Biochemist: The target is an archaeal protein containing an N-acetyltransferase domain, and the binder is a helical miniprotein of 64 residues.

Target sequence: MFTWCTAQSPAAWSEAWAEAACELFLSQTGESYTPRSLASLPVPTWNGNLMLLEHGPEEAVSTVGPQRLRGLLWTTPFKDVELRVVAFAVHGQLQGQGLGSKGWEMAIRAGKDEGLSGVRLEVRANNTGAIRFYERRGLKAEGHLHDYYTDGVGLLMRGPMPDDPPWEG

Starting binder: MDVIEEFVEKLRKDDQKEVVRETLKKSGWTPQELLKKAKKQYGELQGFFTFIAIQKVFPDFIPQ

Predicted structure:
């Protein structure tokens, strides 16, 4: 089973959890980090920051160790207006199983609970799968970032927070 | 402690607008130079957070 849980700030992680996150980022983005470099990141402590954990059907998710880390979704509020998506990594073998959608929905709920009205992110323009994922969730391309990524053109995507259905008031 | 190391520590703990303003004043760097140095020394994720913090001070800032 796979469950998205609220993540502590990296500053509070044990070295073993920081090492697992480094391995996830390396395998999914090609970017190398050290435990210390992750611990220095100003990831806020809030419900919009999530980790994906693999666990057994009768295994409490709170008891699993860092070897079970399968994804990270880091966001930050910006000027009490926008949810900014900073990092979104899921193990490649798990992609396409709706796990990204579930994490996204939880981060969106957290942002709405904080009164944020919009969502913003940057993505490589050649990442057509991620762009399609974000477009289906109401984000639109608003401009290109020609010098942001060393290996290609970046795309700024932005959109409104989705409305609640009328019956969920 | 060097300027980037101090910036990174303070960015995690203090008011990010104030940290950006103090660092730029102390260093004499442009926002673009701050972003490049943070990214080079601490990686792309620190770069993203530095970019976000710069935009809190300069909303129209675009990386060059």
């Amino acid at each position: 089973m796979f469950t998205w849980c609220t993540a502590q700030s990296p500053a509070a992680w044990s070295e073993a959890w920081a090492e697992a996150a480094c391995e996830l980022f390396l395998s999914q983005t090609g970017e190398s980090y050290t435990p210390r470099s992750l611990a220095s990141l100003p990831v806020p402590t809030w419900n919009g920051n999530l980790m994906l954990l693999e666990h057994g059907p009768e295994e409490a998710v709170s008891t699993v160790g860092p070897q079970r880390l399968r994804g990270l979704l880091w966001t930050t509020p910006f000027k009490d207006v926008e949810l900014r998506v900073v990092a979104f990594a899921v193990h490649g073998q798990l992609q396409g199983q709706g796990l990204g959608s579930k994490g996204w929905e939880m981060a969106i709920r957290a942002g709405k609970d904080e009164g944020l009205s919009g969502v913003r992110l940057e993505v490589r323009a050649n990442n057509t799968g991620a762009i399609r994922f974000y477009e289906r969730r109401g984000l639109k391309a608003e401009g290109h970032l020609h010098d942001y990524y060393t290996d290609g053109v970046g795309l700024l995507m932005r959109g409104p927070m989705p409305d609640d259905p009328p019956w969920e008031g | 402690m060097d300027v980037i190391e101090e910036f990174v520590e303070k960015l995690r703990k203090d008011d990010q607008k104030e940290v950006v303003r103090e660092t730029l004043k102390k260093s004499g760097w442009t926002p673009q130079e701050l972003l490049k140095k943070a990214k080079k020394q601490y990686g792309e994720l620190q770069g993203f957070f530095t970019f976000i913090a710069i935009q809190k001070v300069f909303p129209d800032f675009i990386p060059q």

What is the site like?

Structural biologist: It has a hydrophobic patch around target F25, Y33, L41 and V86, with P42 and F78 nearby, and a loop bearing D147 and Y148. All structures and binding effects here are computed estimates, untested by experiment.

Biochemist: How does the first mutant, binder Y42E, fare?

Structural biologist: Y42, in helix 3, only grazes target Y33, S37 and S40. The mutant scores far below the start and has no reliable pose. Those light contacts hardly explain this, though a charge may be poorly tolerated there.

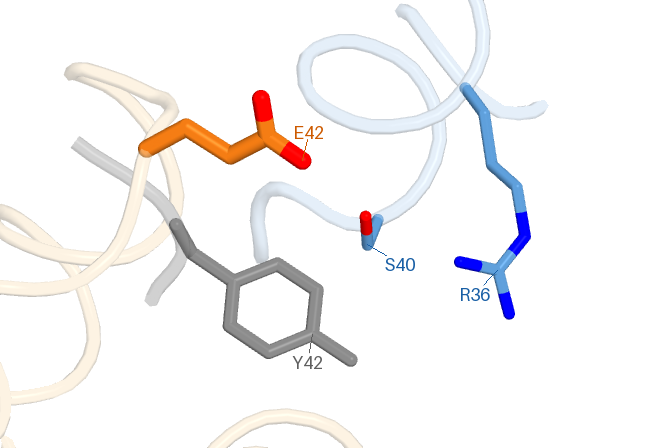
Y42E on the earlier pose near target R36 and S40, with the old side chain gray, the new orange and target residues blue. Only one of the repeated predictions is pictured each time, with dashes for its possible hydrogen bonds; the text goes by what most predictions agree on, which may be fewer bonds.

Biochemist: What about L45A in the starting binder?

Structural biologist: L45, in helix 4, nestles against target F25, Y33, L41 and V86, and its backbone hydrogen-bonds to Y33. The replacement is computed to be highly unfavorable, leaving no dependable pose. Alanine is probably too small to fill this hydrophobic pocket.

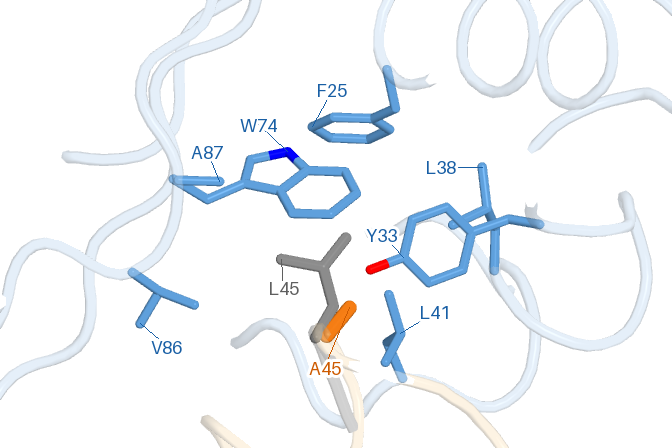
L45A on the earlier pose, amid target F25, Y33, L41 and V86.

Biochemist: And Q16E with E44D?

Structural biologist: Binder Q16, in helix 2, brushes target P42. E44, in helix 4, rests against target E31 and hydrogen-bonds through its backbone to Y33. The pair scores far below the start. Its placement is uncertain, and either replacement could be responsible.

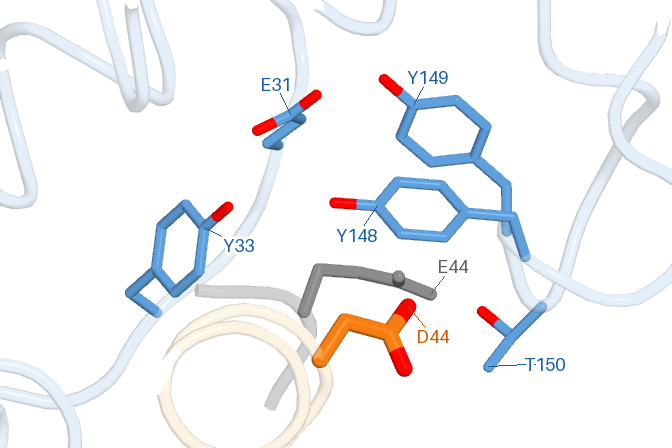
E44D near target E31, Y33 and Y149.

Biochemist: Suppose E44K comes with K56Q?

Structural biologist: Binder E44 meets target E31 and Y33, while K56, further along helix 4, leans on target F78. This mutant also scores far below the start, without a trustworthy pose. Altered charge may matter, but the two effects cannot be separated.

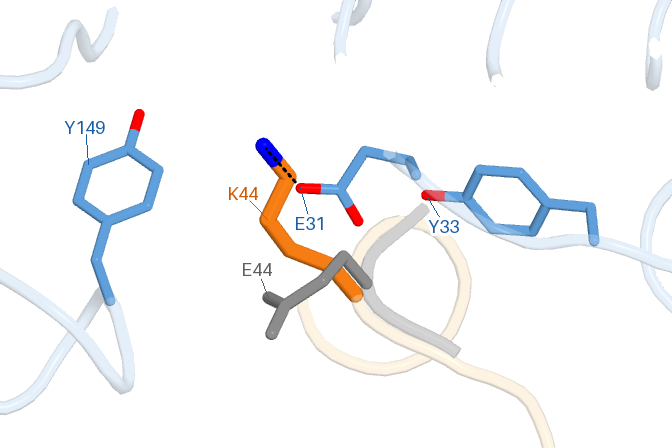
E44K beside target E31, Y33 and Y149.

Biochemist: What do V8R and F51V do?

Structural biologist: Binder V8, in helix 1, skims target S40, and F51, in helix 4, lies against target Y148. Together the replacements are computed to be very unfavorable, so the start stays. No clear pose emerges; crowding by arginine or loss of aromatic packing might explain it.

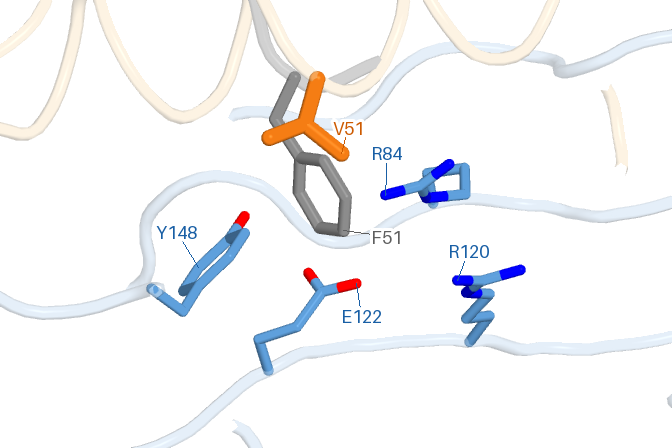
F51V near target R84, E122 and Y148.

Biochemist: How about E5N with Q46M?

Structural biologist: Binder E5, in helix 1, forms a salt bridge with target R36, and Q46, in helix 4, touches target L41. The mutant scores above the start and becomes the best design so far. N5 makes no lasting contact, while M46 spreads across target S40, L41 and P42. Methionine plausibly suits this largely nonpolar surface, although neither replacement is tested alone.

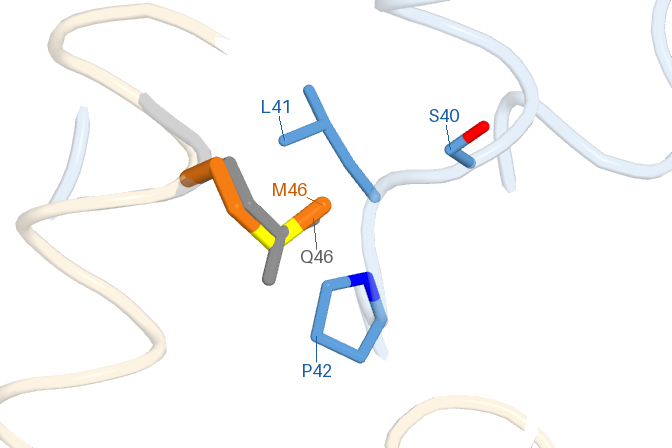
Q46M against target S40, L41 and P42.

Biochemist: On that background, what does E44D do by itself?

Structural biologist: Here binder E44 touches target E31 and Y149, forms a salt bridge with R124 and hydrogen-bonds to T150, despite the nearby negative charges of E31 and D151. The replacement is computed to be unfavorable and is dropped. D44 keeps the bridge and hydrogen bonds but loses the packing, suggesting that glutamate's extra length helps.

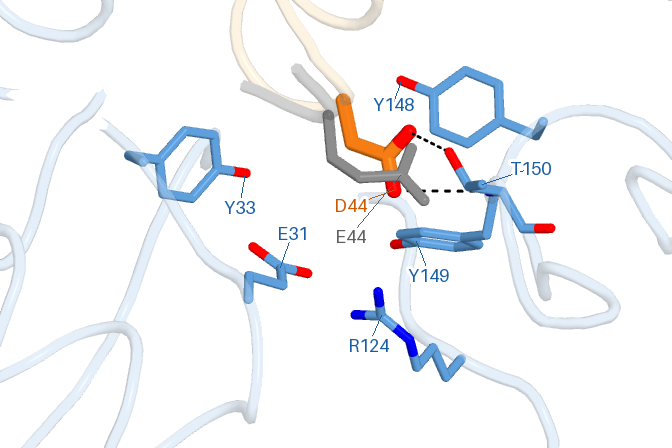
E44D with target E31, R124, Y149 and T150.

Biochemist: And L35R?

Structural biologist: Binder L35, in helix 3, has no consistent contact with the target. This mutant scores above the best design so far and is carried forward. R35 forms a salt bridge with target D147 and hydrogen-bonds to its backbone, a bond that binder K39 gives up. The long, positive side chain seems well matched to this acidic loop.

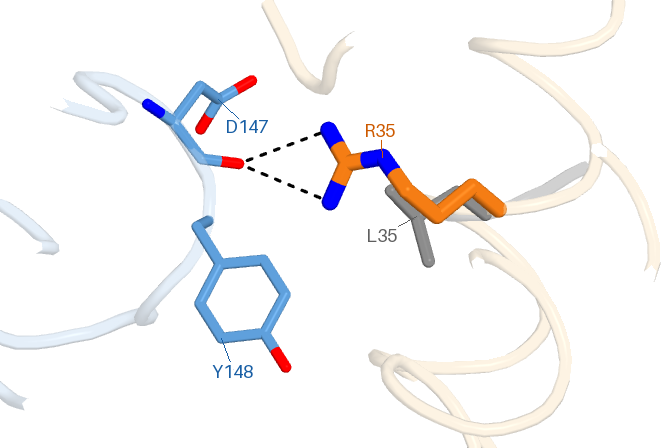
L35R beside target D147 and Y148.

Biochemist: What happens with Y42I and I52L?

Structural biologist: Binder Y42 now rests on target S37 and S40, and I52, in helix 4, on target F78. The combination is computed to be strongly unfavorable and is discarded. No pose is convincing. Both new residues are hydrophobic, so shape may matter at one or both positions.

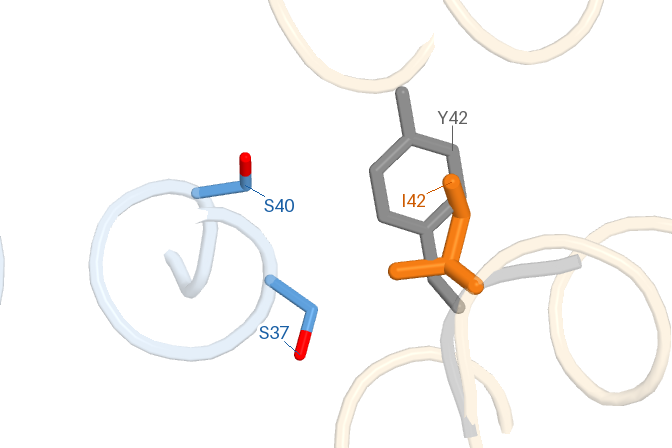
Y42I on the earlier pose, near target S37 and S40.

Biochemist: How do L45F and F51W fare?

Structural biologist: Binder L45 occupies its pocket, now including target W74 and A87, while F51 contacts target Y148. The mutant scores far below the best design so far. F45 adds target L38 but loses the backbone hydrogen bond to Y33, and W51 adds target E122 and L145. The larger rings may strain the fit even while touching more of the target.

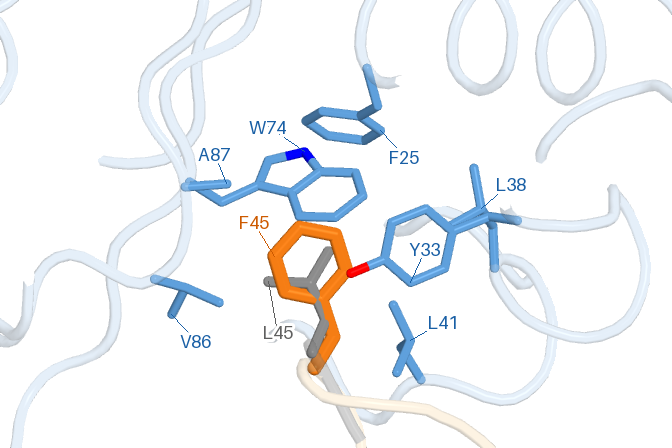
L45F among target F25, Y33, L38 and W74.

Biochemist: What about N5E with K39R?

Structural biologist: Binder N5 has no stable partner, and K39, in helix 3, hydrogen-bonds to the backbone of target Y148. The pair is computed to be favorable, and both are kept. E5 regains its salt bridge with target R36. R39 bonds to the backbones of target D147 and Y148 and takes over the D147 salt bridge from binder R35. Either new charge pairing could contribute.

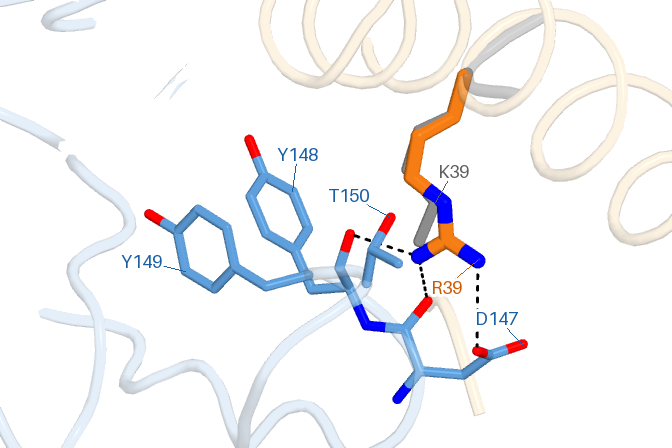
K39R beside target D147 and Y148.

Biochemist: And L11D with R12K?

Structural biologist: Both sit in binder helix 1, L11 against target P42 and R12 against target A11, S40 and P42. The mutant scores below the best design so far. D11 scarcely reaches P42, K12 retains only S40, and binder M46 also loses P42. Poorer coverage of that proline is a likely cause.

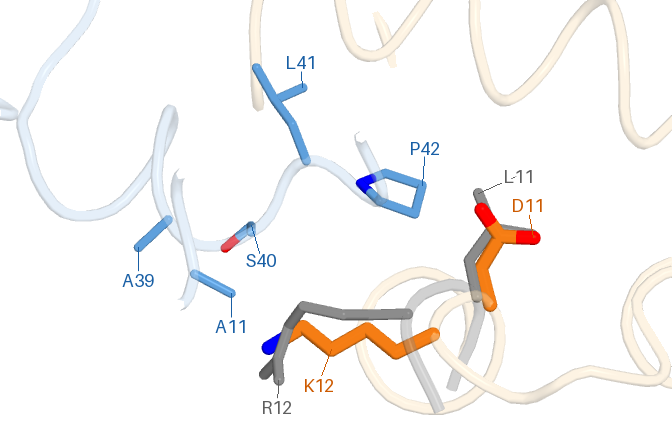
L11D and R12K near target A11, S40 and P42.

Biochemist: What comes of F49H and I52Y?

Structural biologist: In binder helix 4, F49 covers target L41, P42, V43 and V86, and I52 meets target F78. These replacements are computed to be very unfavorable and are left behind. With no reliable pose, I can only suggest that histidine is too polar or tyrosine too bulky.

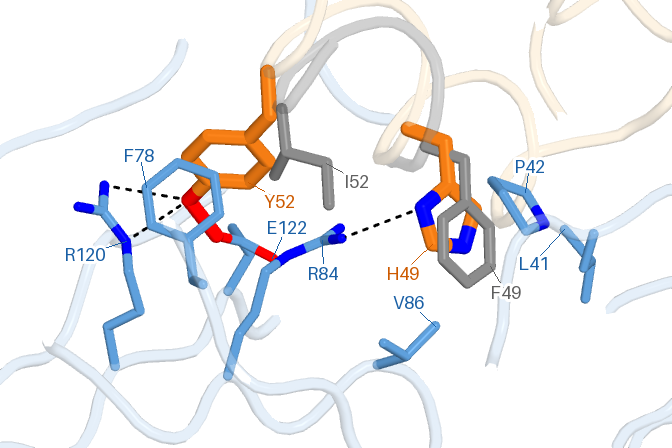
F49H and I52Y near target L41, P42, F78 and V86.

Biochemist: How about K36H with Y42N?

Structural biologist: Binder K36, in helix 3, touches target D147 and forms a salt bridge with it; Y42 lies on target S37 and S40. The mutant scores far below the best design so far and cannot be placed with confidence. Glutamate, isoleucine and asparagine all lack the ring of Y42, hinting that it matters, though only glutamate is tested alone.

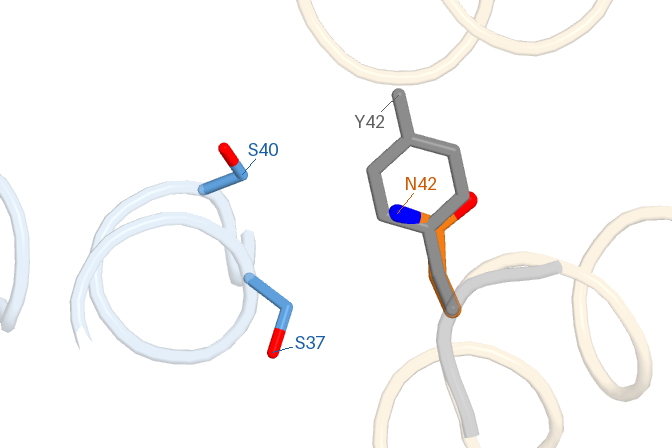
Y42N beside target S37 and S40.

Biochemist: What do D2S and F48A do?

Structural biologist: Binder D2, in the N-terminal loop, has no persistent contact, while F48, in helix 4, presses on target T76 and V86. The mutant scores above the best design so far and succeeds it. S2 stays free, and A48 only grazes target V86 and Y148. Binder I52 gains packing with target R84 and Q55 a hydrogen bond to target R120, though the E5 salt bridge is lost. Less bulk may let the helix settle, but the credit cannot be assigned to either replacement.

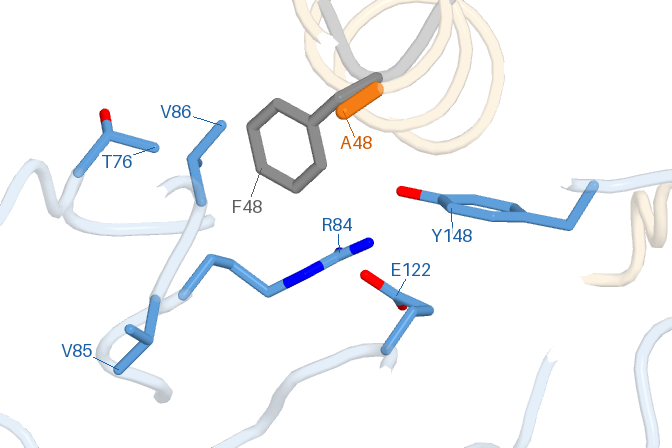
F48A near target T76, V86 and Y148.

Biochemist: And R39N with Q64N?

Structural biologist: Binder R39 holds target D147 and Y148, while the C-terminal Q64 brushes target H146 and D147. The pair is computed to be highly unfavorable and is not kept. Neither asparagine makes a steady contact, the binder shifts, and its R12 loses target A11 and P42. Losing arginine's reach and charge may release the loop.

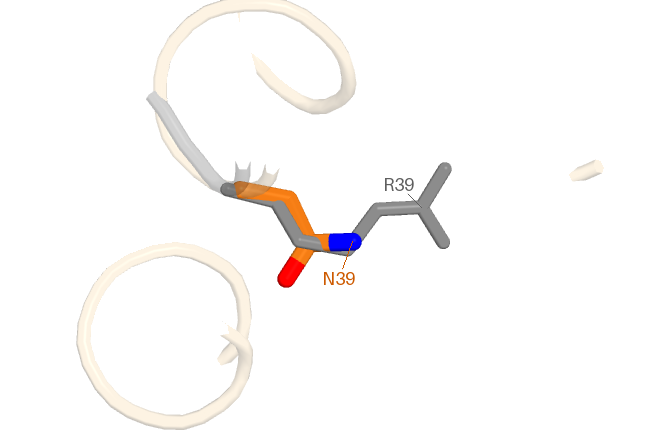
R39N, with the old binder laid onto the new pose.

Biochemist: What about L45N with Q55M?

Structural biologist: Binder L45 fills the hydrophobic pocket, and Q55, in helix 4, touches target F78 and hydrogen-bonds to R84 and R120. The mutant scores far below the best design so far, with no dependable pose. Asparagine probably suits the pocket poorly, and methionine cannot reproduce glutamine's hydrogen bonds; either could matter.

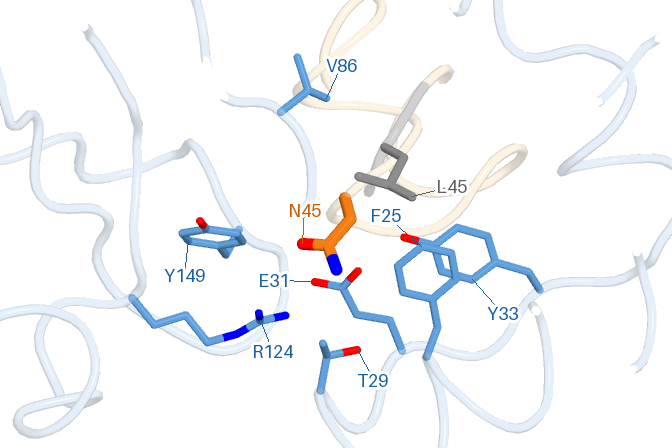
L45N on the earlier pose, among target F25, Y33 and V86.

Biochemist: Which design is best overall?

Structural biologist: The one carrying D2S, L35R, K39R, Q46M and F48A. It scores far above the start, and its interface is predicted with confidence.

Its sequence: MSVIEEFVEKLRKDDQKEVVRETLKKSGWTPQELRKKARKQYGELMGAFTFIAIQKVFPDFIPQ

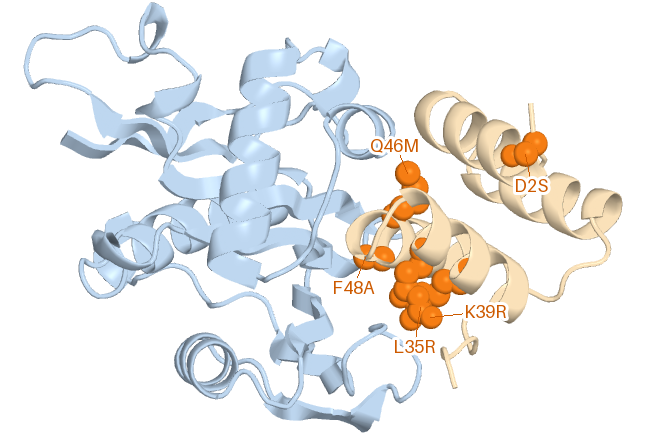
The final complex, with the target pale blue, the binder pale orange and side chains that differ from the start as orange spheres.

Biochemist: So what does this target want from a binder?

Structural biologist: The predictions favor a hydrophobic center on binder helix 4: leucine at 45 in the pocket, methionine at 46 and phenylalanine at 49 over target L41 and P42, phenylalanine at 51 against target Y148, and isoleucine at 52 against target F78. Alanine suffices at 48.

Around that center, they favor binder arginines at 35 and 39 for the target's D147 loop, glutamate at 44 reaching target Y149 and T150, and glutamine at 55 for target R84 and R120. Binder Y42, L11 and R12 cover the target's stretch from S37 to P42.

They argue against alanine at binder position 45, aspartate at 44 and glutamate at 42. With less certainty, since the replacements come in pairs, they also discourage enlarging 45 and 51, shortening 39, or putting polar residues at 11, 45 and 49.